The target is UPF0102 protein CRIB_1856, from bacteria: MNNIQKGRAGESIALRYLINNRANILETNYRINSGEIDIIAKINEELVFIEVKSRTSIKFGYPAEAVDYRKIRKIVNTAKYYILKNNLNNVPIRFDVIEIYLNDKKINHIVNAF

The starting antibody Fv, with VH and VL each numbered sequentially: VH: QVQLVQSGAEVKKPGASVKVSCKASGYTFTNYYINWVRQAPGQGLEWMGEIDPGDGETYYDEKFQGRVTMTRDTSISTAYMELSRLRSDDTAVYYCARNGPRYQPGLEYWGQGTTVTVSS VL: DIQMTQSPSFLSASVGDRVTITCRASQSVFKLLAWYQQKPEKAPKRLIYKASSLDSGVPSRFSGSGSGTEFTLTISSLQPEDFATYYCQQGAEIPWTFGQGTKLEIK

Predicted starting complex, target first:
Amino acid sequence: MNNIQKGRAGESIALRYLINNRANILETNYRINSGEIDIIAKINEELVFIEVKSRTSIKFGYPAEAVDYRKIRKIVNTAKYYILKNNLNNVPIRFDVIEIYLNDKKINHIVNAF
Amino acid sequence: QVQLVQSGAEVKKPGASVKVSCKASGYTFTNYYINWVRQAPGQGLEWMGEIDPGDGETYYDEKFQGRVTMTRDTSISTAYMELSRLRSDDTAVYYCARNGPRYQPGLEYWGQGTTVTVSS
Amino acid sequence: DIQMTQSPSFLSASVGDRVTITCRASQSVFKLLAWYQQKPEKAPKRLIYKASSLDSGVPSRFSGSGSGTEFTLTISSLQPEDFATYYCQQGAEIPWTFGQGTKLEIK
């Protein structure tokens, strides 16, 4: 499975996980010129901006890995645009990461990841 | 044990340049950004910019654009900040600081600081 | 740029007191806020990240709360080692900006 196929598989799994946990899905693959957000959902009255990371395995635990600070900034900026465009300035907001481990069939939902 | 060790104090004349080093240990140097923050005597903290040690890409606060250069040498796990055309109001303690782990912005580890004094 | 304003700038208190320091952002920073403690002649030490998450080794008497534009740092029972200057810092957009600081001194 190539990286594009892994990404699509991971996003589908994350979406099903969220729906099964009573999330209200507002957007998938939300894009602007300067960034994108994989999933935007409403969960327990919070507006949640979600990055999905697909991985093959969780082998050797969770070692420290390079933090993608540029990606985080793009996600935050894209979220600001979404909030402004939809007049959502007074809604509670958070950023989550969902890690999907394809071979292990595991989901790691990191609430308030950043 | 994460450690950031900076070069020693510097005394400079106006118009000169200063280059401060920051040697990192206890982690994979290329996995985390290095930030530079300064503090003038009796004043607050001022962010100057950052460098990605992996590819050397930098972002500078507009205030320092054109005077600051941030570099690194990955073979010795060392970051550098050079400030040129020094003025008396550049007198400050200069800190290097590392971003926090995975998915958390913020400056988790700090060097001990390097005092730079600019006087005639 | 996002302006960060701390209140109060100066605070005098006694050992055992409960103190609260506030930080206001000129625009929403969501929960992307850190708190630092700085003692004289020392580098800052991060206490709290993501508005309310305690760093490892930070005493439980420290707590943070807030989101959006208003944040608080609370020390529930001051100890002698807590007399320092405290800074907030937003992490929502570069350039990263700090509050002007709150100096906490012994009464």

Every structure and binding change here is a computer prediction, not an observation.

Problem: Is it correct to say that VL Ile94→Glu outperforms the starting design, our template, in predicted binding?

Solution: Incorrect; it falls far short. Ile94, in CDR-L3, rests against target Arg73. Glutamate looks like a natural partner for arginine, yet the variant cannot be placed reliably, suggesting that this spot favors uncharged packing.

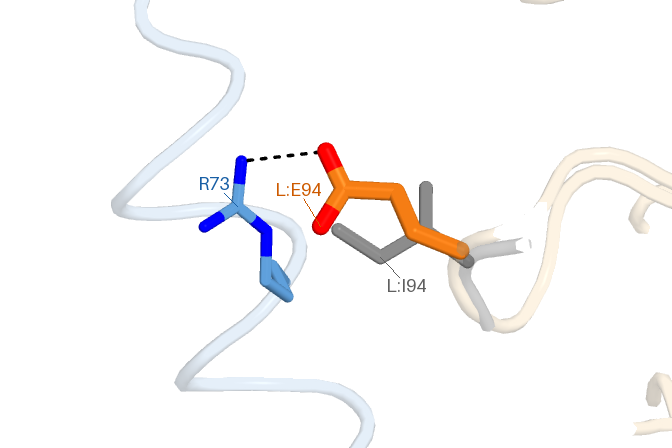
VL Ile94→Glu beside target Arg73, with the old side chain gray, the new one orange and the target blue. Throughout, dashed lines are the polar contacts of just the one model drawn; the description keeps to bonds found in a majority of the models.

Problem: VH Tyr103→Arg and the template are predicted to bind about equally. True or false?

Solution: False; the variant fares far worse. This CDR-H3 tyrosine hydrogen-bonds to target Lys53 and Glu99 and nestles among Ile72, Val97, Ile110, Ala113 and Phe114. No convincing complex emerges with arginine, whose charge probably suits this largely hydrophobic pocket poorly.

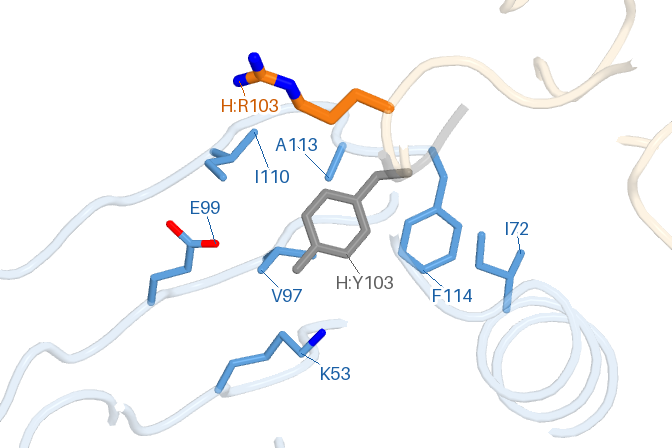
VH Tyr103→Arg among target Lys53, Ile72, Val97, Glu99 and Phe114.

Problem: Do VH Asn31→Phe and VL Trp96→Lys together improve binding?

Solution: No, predicted binding drops sharply. In the template, VH Asn31 lies against target Ala66 and VL Trp96 grazes target Arg73. The variant's placement is uncertain. Lysine might repel that arginine, but neither replacement can be blamed alone.

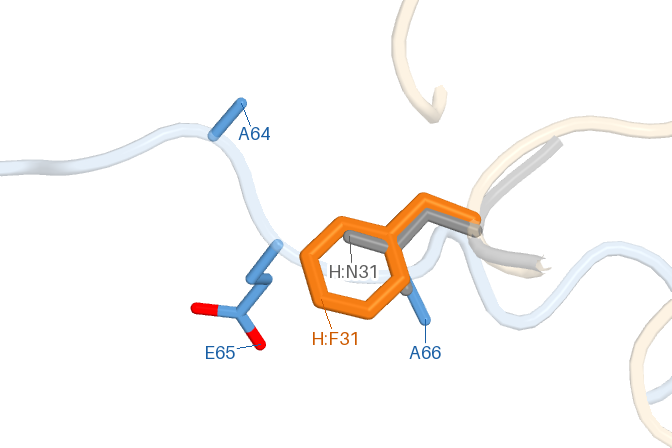
VH Asn31→Phe, overlaid on the template's pose, near target Ala64, Glu65 and Ala66.

Problem: Does VL Lys31→Arg make the binder stickier?

Solution: Yes, it is predicted to be stickier, and becomes the template. In CDR-L1, lysine brushes target Glu46, Ile93 and Asn112, while arginine brushes only the latter two. Elsewhere, VH Arg102 gains a salt bridge to target Glu65, but the local contacts leave the gain unexplained.

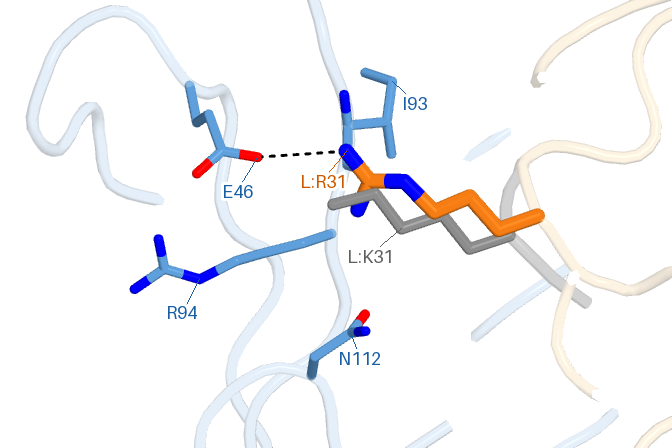
VL Lys31→Arg near target Glu46, Ile93, Arg94 and Asn112.

Problem: Is it correct that VH Gly100→Val with VH Arg102→His outperforms the template?

Solution: Incorrect; modelled binding is far weaker. In the template's CDR-H3, the Gly100 backbone hydrogen-bonds to target Tyr69 and Arg102 pairs with target Glu65. The variant finds no dependable fit. Valine may restrict the loop, or the mostly neutral histidine may forfeit the charge pairing.

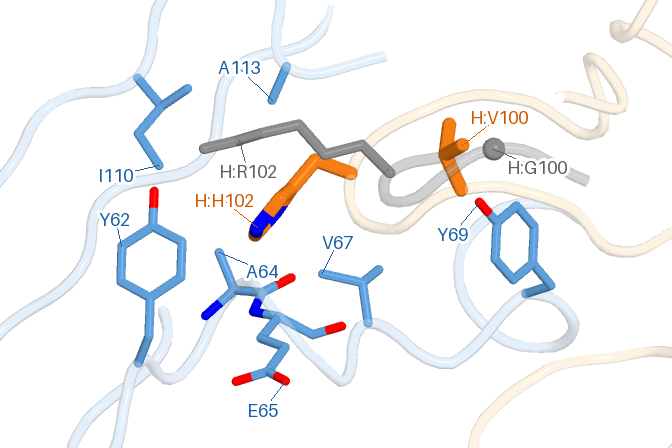
VH Gly100→Val and Arg102→His near target Tyr62, Glu65, Val67 and Tyr69.

Problem: VH Pro101→Val leaves predicted binding about the same. True or false?

Solution: False; it does worse. Proline just reaches target Val67, while valine makes no lasting contact. Proline's rigid ring may matter chiefly for shaping CDR-H3.

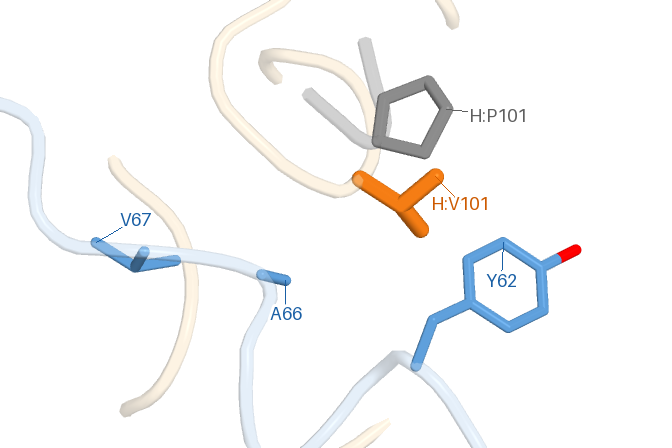
VH Pro101→Val near target Tyr62, Ala66 and Val67.

Problem: Do VH Asn31→Ser and VL Leu32→Ile improve binding?

Solution: Yes, predicted binding goes up, and both join the template. VH Asn31 only skims target Val67 and Tyr69, whereas serine settles against Ala66 and forms a backbone-to-backbone hydrogen bond with Val67. VL Ile32 keeps leucine's contact with target Phe114 but not Val76. The smaller serine may let CDR-H1 approach closer, though the credit cannot be divided.

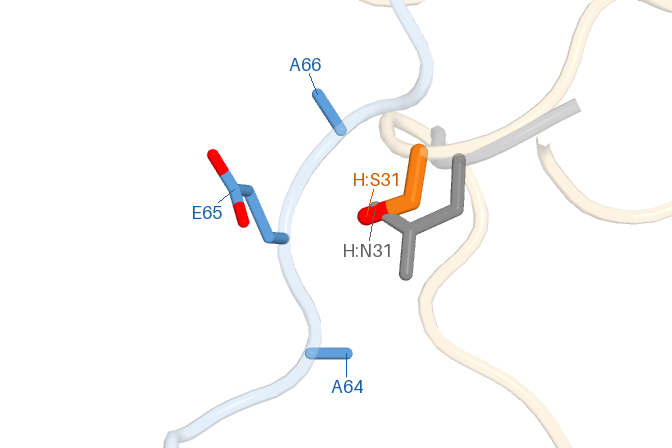
VH Asn31→Ser beside target Ala64, Glu65 and Ala66.

Problem: Do VH Arg102→Ser and VL Ile94→Val make the binder stickier?

Solution: No, it is modelled as about equally sticky. Serine keeps arginine's contact with target Val67, shedding both a salt bridge, now to Glu51, and a like-charge encounter with Lys53. Those effects may cancel. Valine meets target Arg73 as isoleucine does.

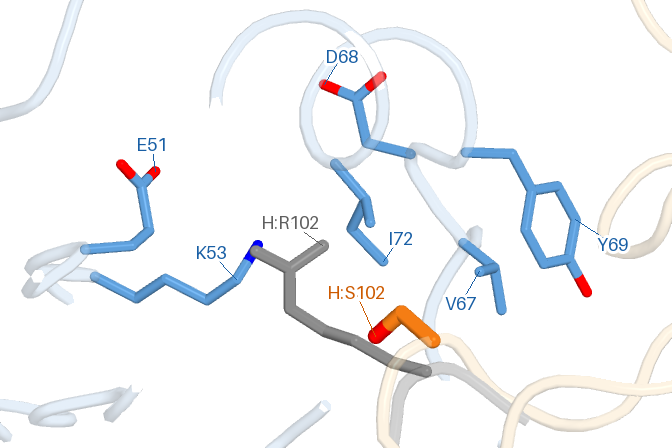
VH Arg102→Ser near target Glu51, Lys53 and Val67.

Problem: Is it correct that VH Asp52→Trp outperforms the template?

Solution: Incorrect; predicted binding is far poorer. Asp52, in CDR-H2, forms a salt bridge with target Arg70. Tryptophan merely leans on that arginine, and VH Tyr33 loses its hydrogen bond to it. New contacts elsewhere apparently cannot replace these polar interactions.

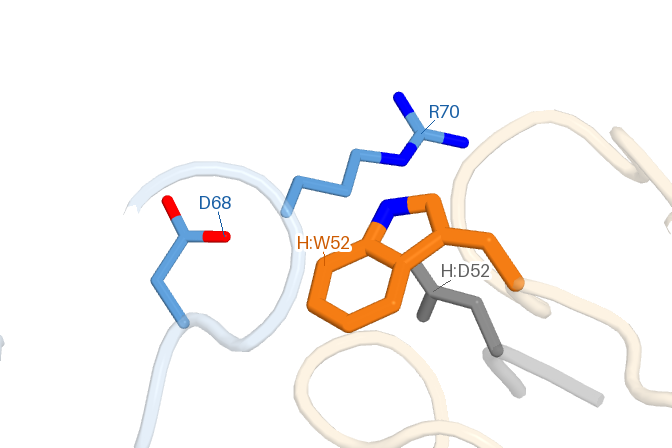
VH Asp52→Trp beside target Asp68 and Arg70.

Problem: VH Tyr33→Ile with VH Pro105→Met roughly matches the template in predicted binding. True or false?

Solution: True, so the template stays. Tyrosine presses on target Tyr69 and Arg70 and hydrogen-bonds to the latter, while isoleucine only grazes Tyr69 and Arg73. Methionine reaches target Tyr69 and Ile72, where proline has no stable contact. The binder also shifts, and a gain may be offsetting a loss.

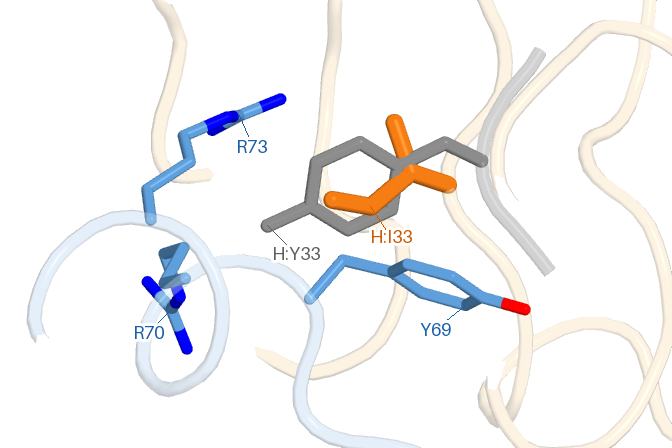
VH Tyr33→Ile near target Tyr69, Arg70 and Arg73.

Problem: Does VH Gly54→Lys improve binding?

Solution: No, predicted binding stays about the same. Neither residue holds a contact with the target from this CDR-H2 position, so the added charge seems to find no partner.

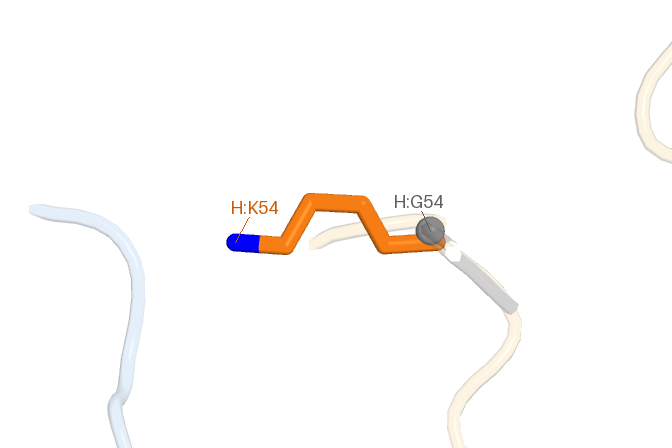
VH Gly54→Lys, with no target residue close enough to draw.

Problem: Does VH Ser31→Tyr make the binder stickier?

Solution: No, it is predicted to be about equally sticky. Tyrosine keeps the backbone hydrogen bond to target Val67 and extends the packing from Ala66 to Ala64 and Glu65. Covering more of this loop appears to add little.

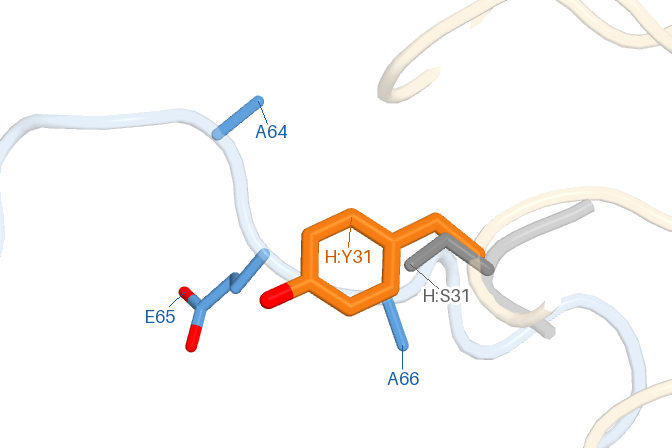
VH Ser31→Tyr beside target Ala64, Glu65 and Ala66.

Problem: Is it correct that VH Ser31→Arg with VH Asp52→Tyr outperforms the template?

Solution: Incorrect; computed binding is much weaker. The new arginine loses the backbone bond to target Val67 and only skims Pro63 and Ala66. Tyrosine trades the salt bridge to target Arg70 for packing, echoing tryptophan at that position, though either replacement could contribute.

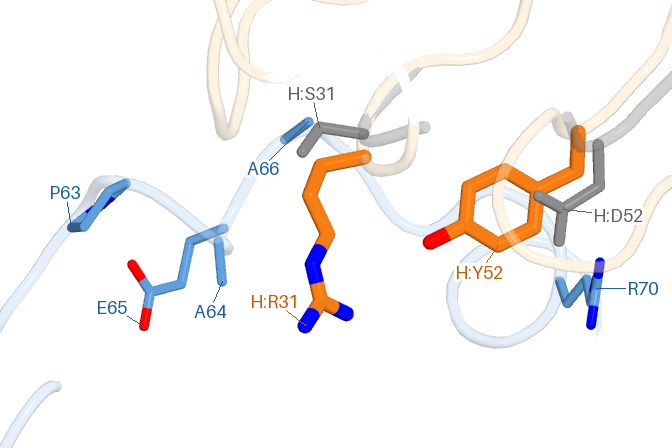
VH Ser31→Arg and Asp52→Tyr near target Pro63, Ala66 and Arg70.

Problem: VH Asp55→Ser with VL Arg31→Gly is predicted to bind about as well as the template. True or false?

Solution: False; it does far worse. Serine gives up aspartate's salt bridge to target Arg70, and glycine loses arginine's light contact with target Asn112. Lost charge pairing or a looser CDR-L1 could be responsible.

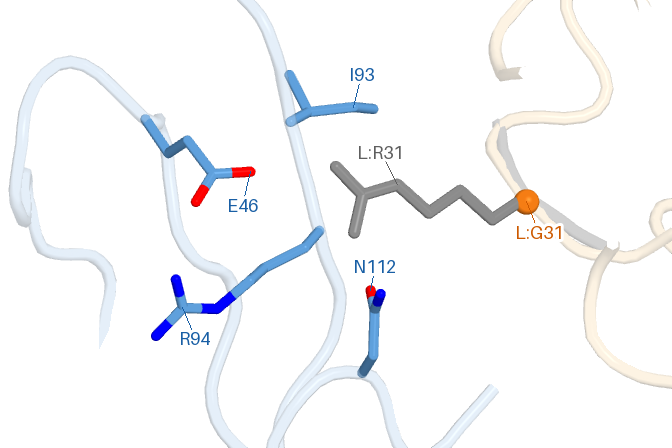
VL Arg31→Gly near target Glu46, Ile93, Arg94 and Asn112.

Problem: Do VH Pro105→Met and VL Trp96→Leu improve binding?

Solution: Yes, predicted binding rises, and both enter the template. Unlike proline, the flexible, nonpolar methionine lies along target Tyr69, Ile72 and Arg73. Leucine, like tryptophan, only brushes Arg73. VH Tyr103 also gains packing against target Lys53 and Ile72. Covering this helical surface plausibly helps, but methionine is never tested alone.

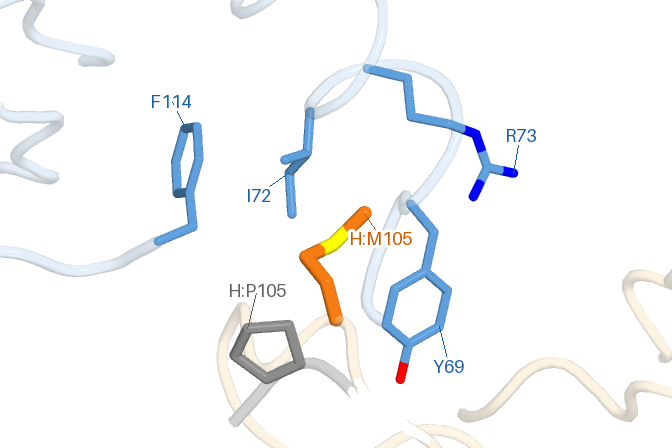
VH Pro105→Met near target Tyr69, Ile72, Arg73 and Phe114.

Problem: Do VH Asp55→Gln and VL Ile94→Tyr make the binder stickier?

Solution: No, it is expected to be about equally sticky, and the template stays. Glutamine loses the salt bridge to target Arg70. Tyrosine keeps isoleucine's packing against target Arg73, adds a hydrogen bond to it and reaches Arg70, perhaps compensating.

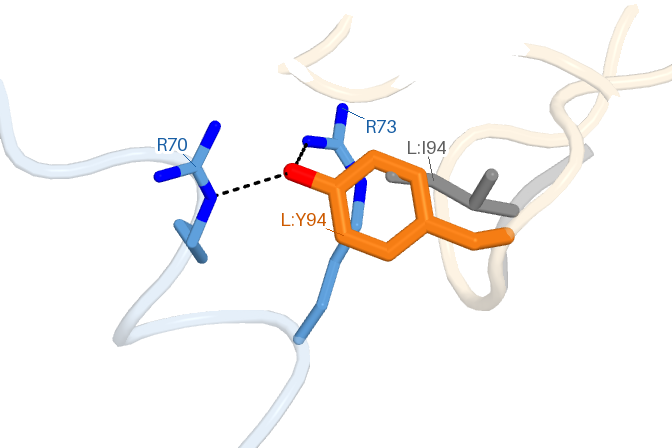
VL Ile94→Tyr beside target Arg70 and Arg73.

The best design carries VH Asn31→Ser and Pro105→Met with VL Lys31→Arg, Leu32→Ile and Trp96→Leu, and is predicted to bind far better than the start: VH: QVQLVQSGAEVKKPGASVKVSCKASGYTFTSYYINWVRQAPGQGLEWMGEIDPGDGETYYDEKFQGRVTMTRDTSISTAYMELSRLRSDDTAVYYCARNGPRYQMGLEYWGQGTTVTVSS VL: DIQMTQSPSFLSASVGDRVTITCRASQSVFRILAWYQQKPEKAPKRLIYKASSLDSGVPSRFSGSGSGTEFTLTISSLQPEDFATYYCQQGAEIPLTFGQGTKLEIK

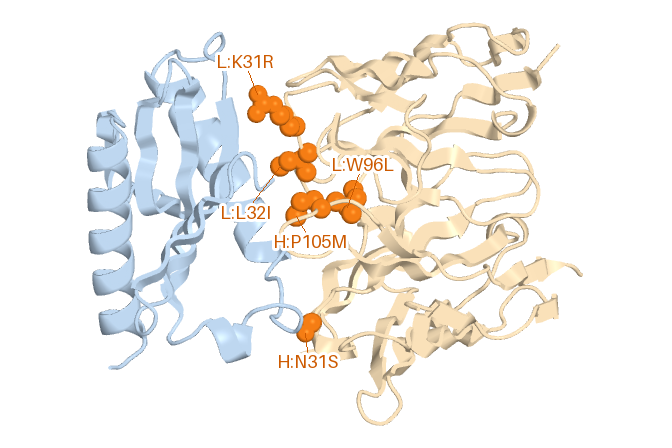
The final complex, with the target pale blue, the binder pale orange and the replaced side chains as orange spheres.

For this target, the predictions favor acidic side chains facing its basic helical residues: VH Asp52, Asp55 and Glu57 around target Arg70, VH Glu50 at target Arg73, and VL Glu93 at target Lys80. Aromatic rings cover the hydrophobic patches, with VH Tyr103 among target Ile72, Val97 and Phe114, and VL Phe30, never varied here, against target Val76, Ile83 and Phe95.

Around that core, the favored design has a backbone bond from VH 31 to target Val67, which serine or tyrosine can supply, and nonpolar methionine at VH 105. VL 94 suits an uncharged side chain that packs against target Arg73. VL 31 prefers arginine, which in the final model pairs with target Glu46 and hydrogen-bonds to Ile93 and Asn112.

The predictions discourage arginine at VH 103, glutamate at VL 94, aromatics in place of VH Asp52 and valine in place of VH Pro101. The paired replacement of VH Gly100 and Arg102 also argues for caution in that stretch of CDR-H3.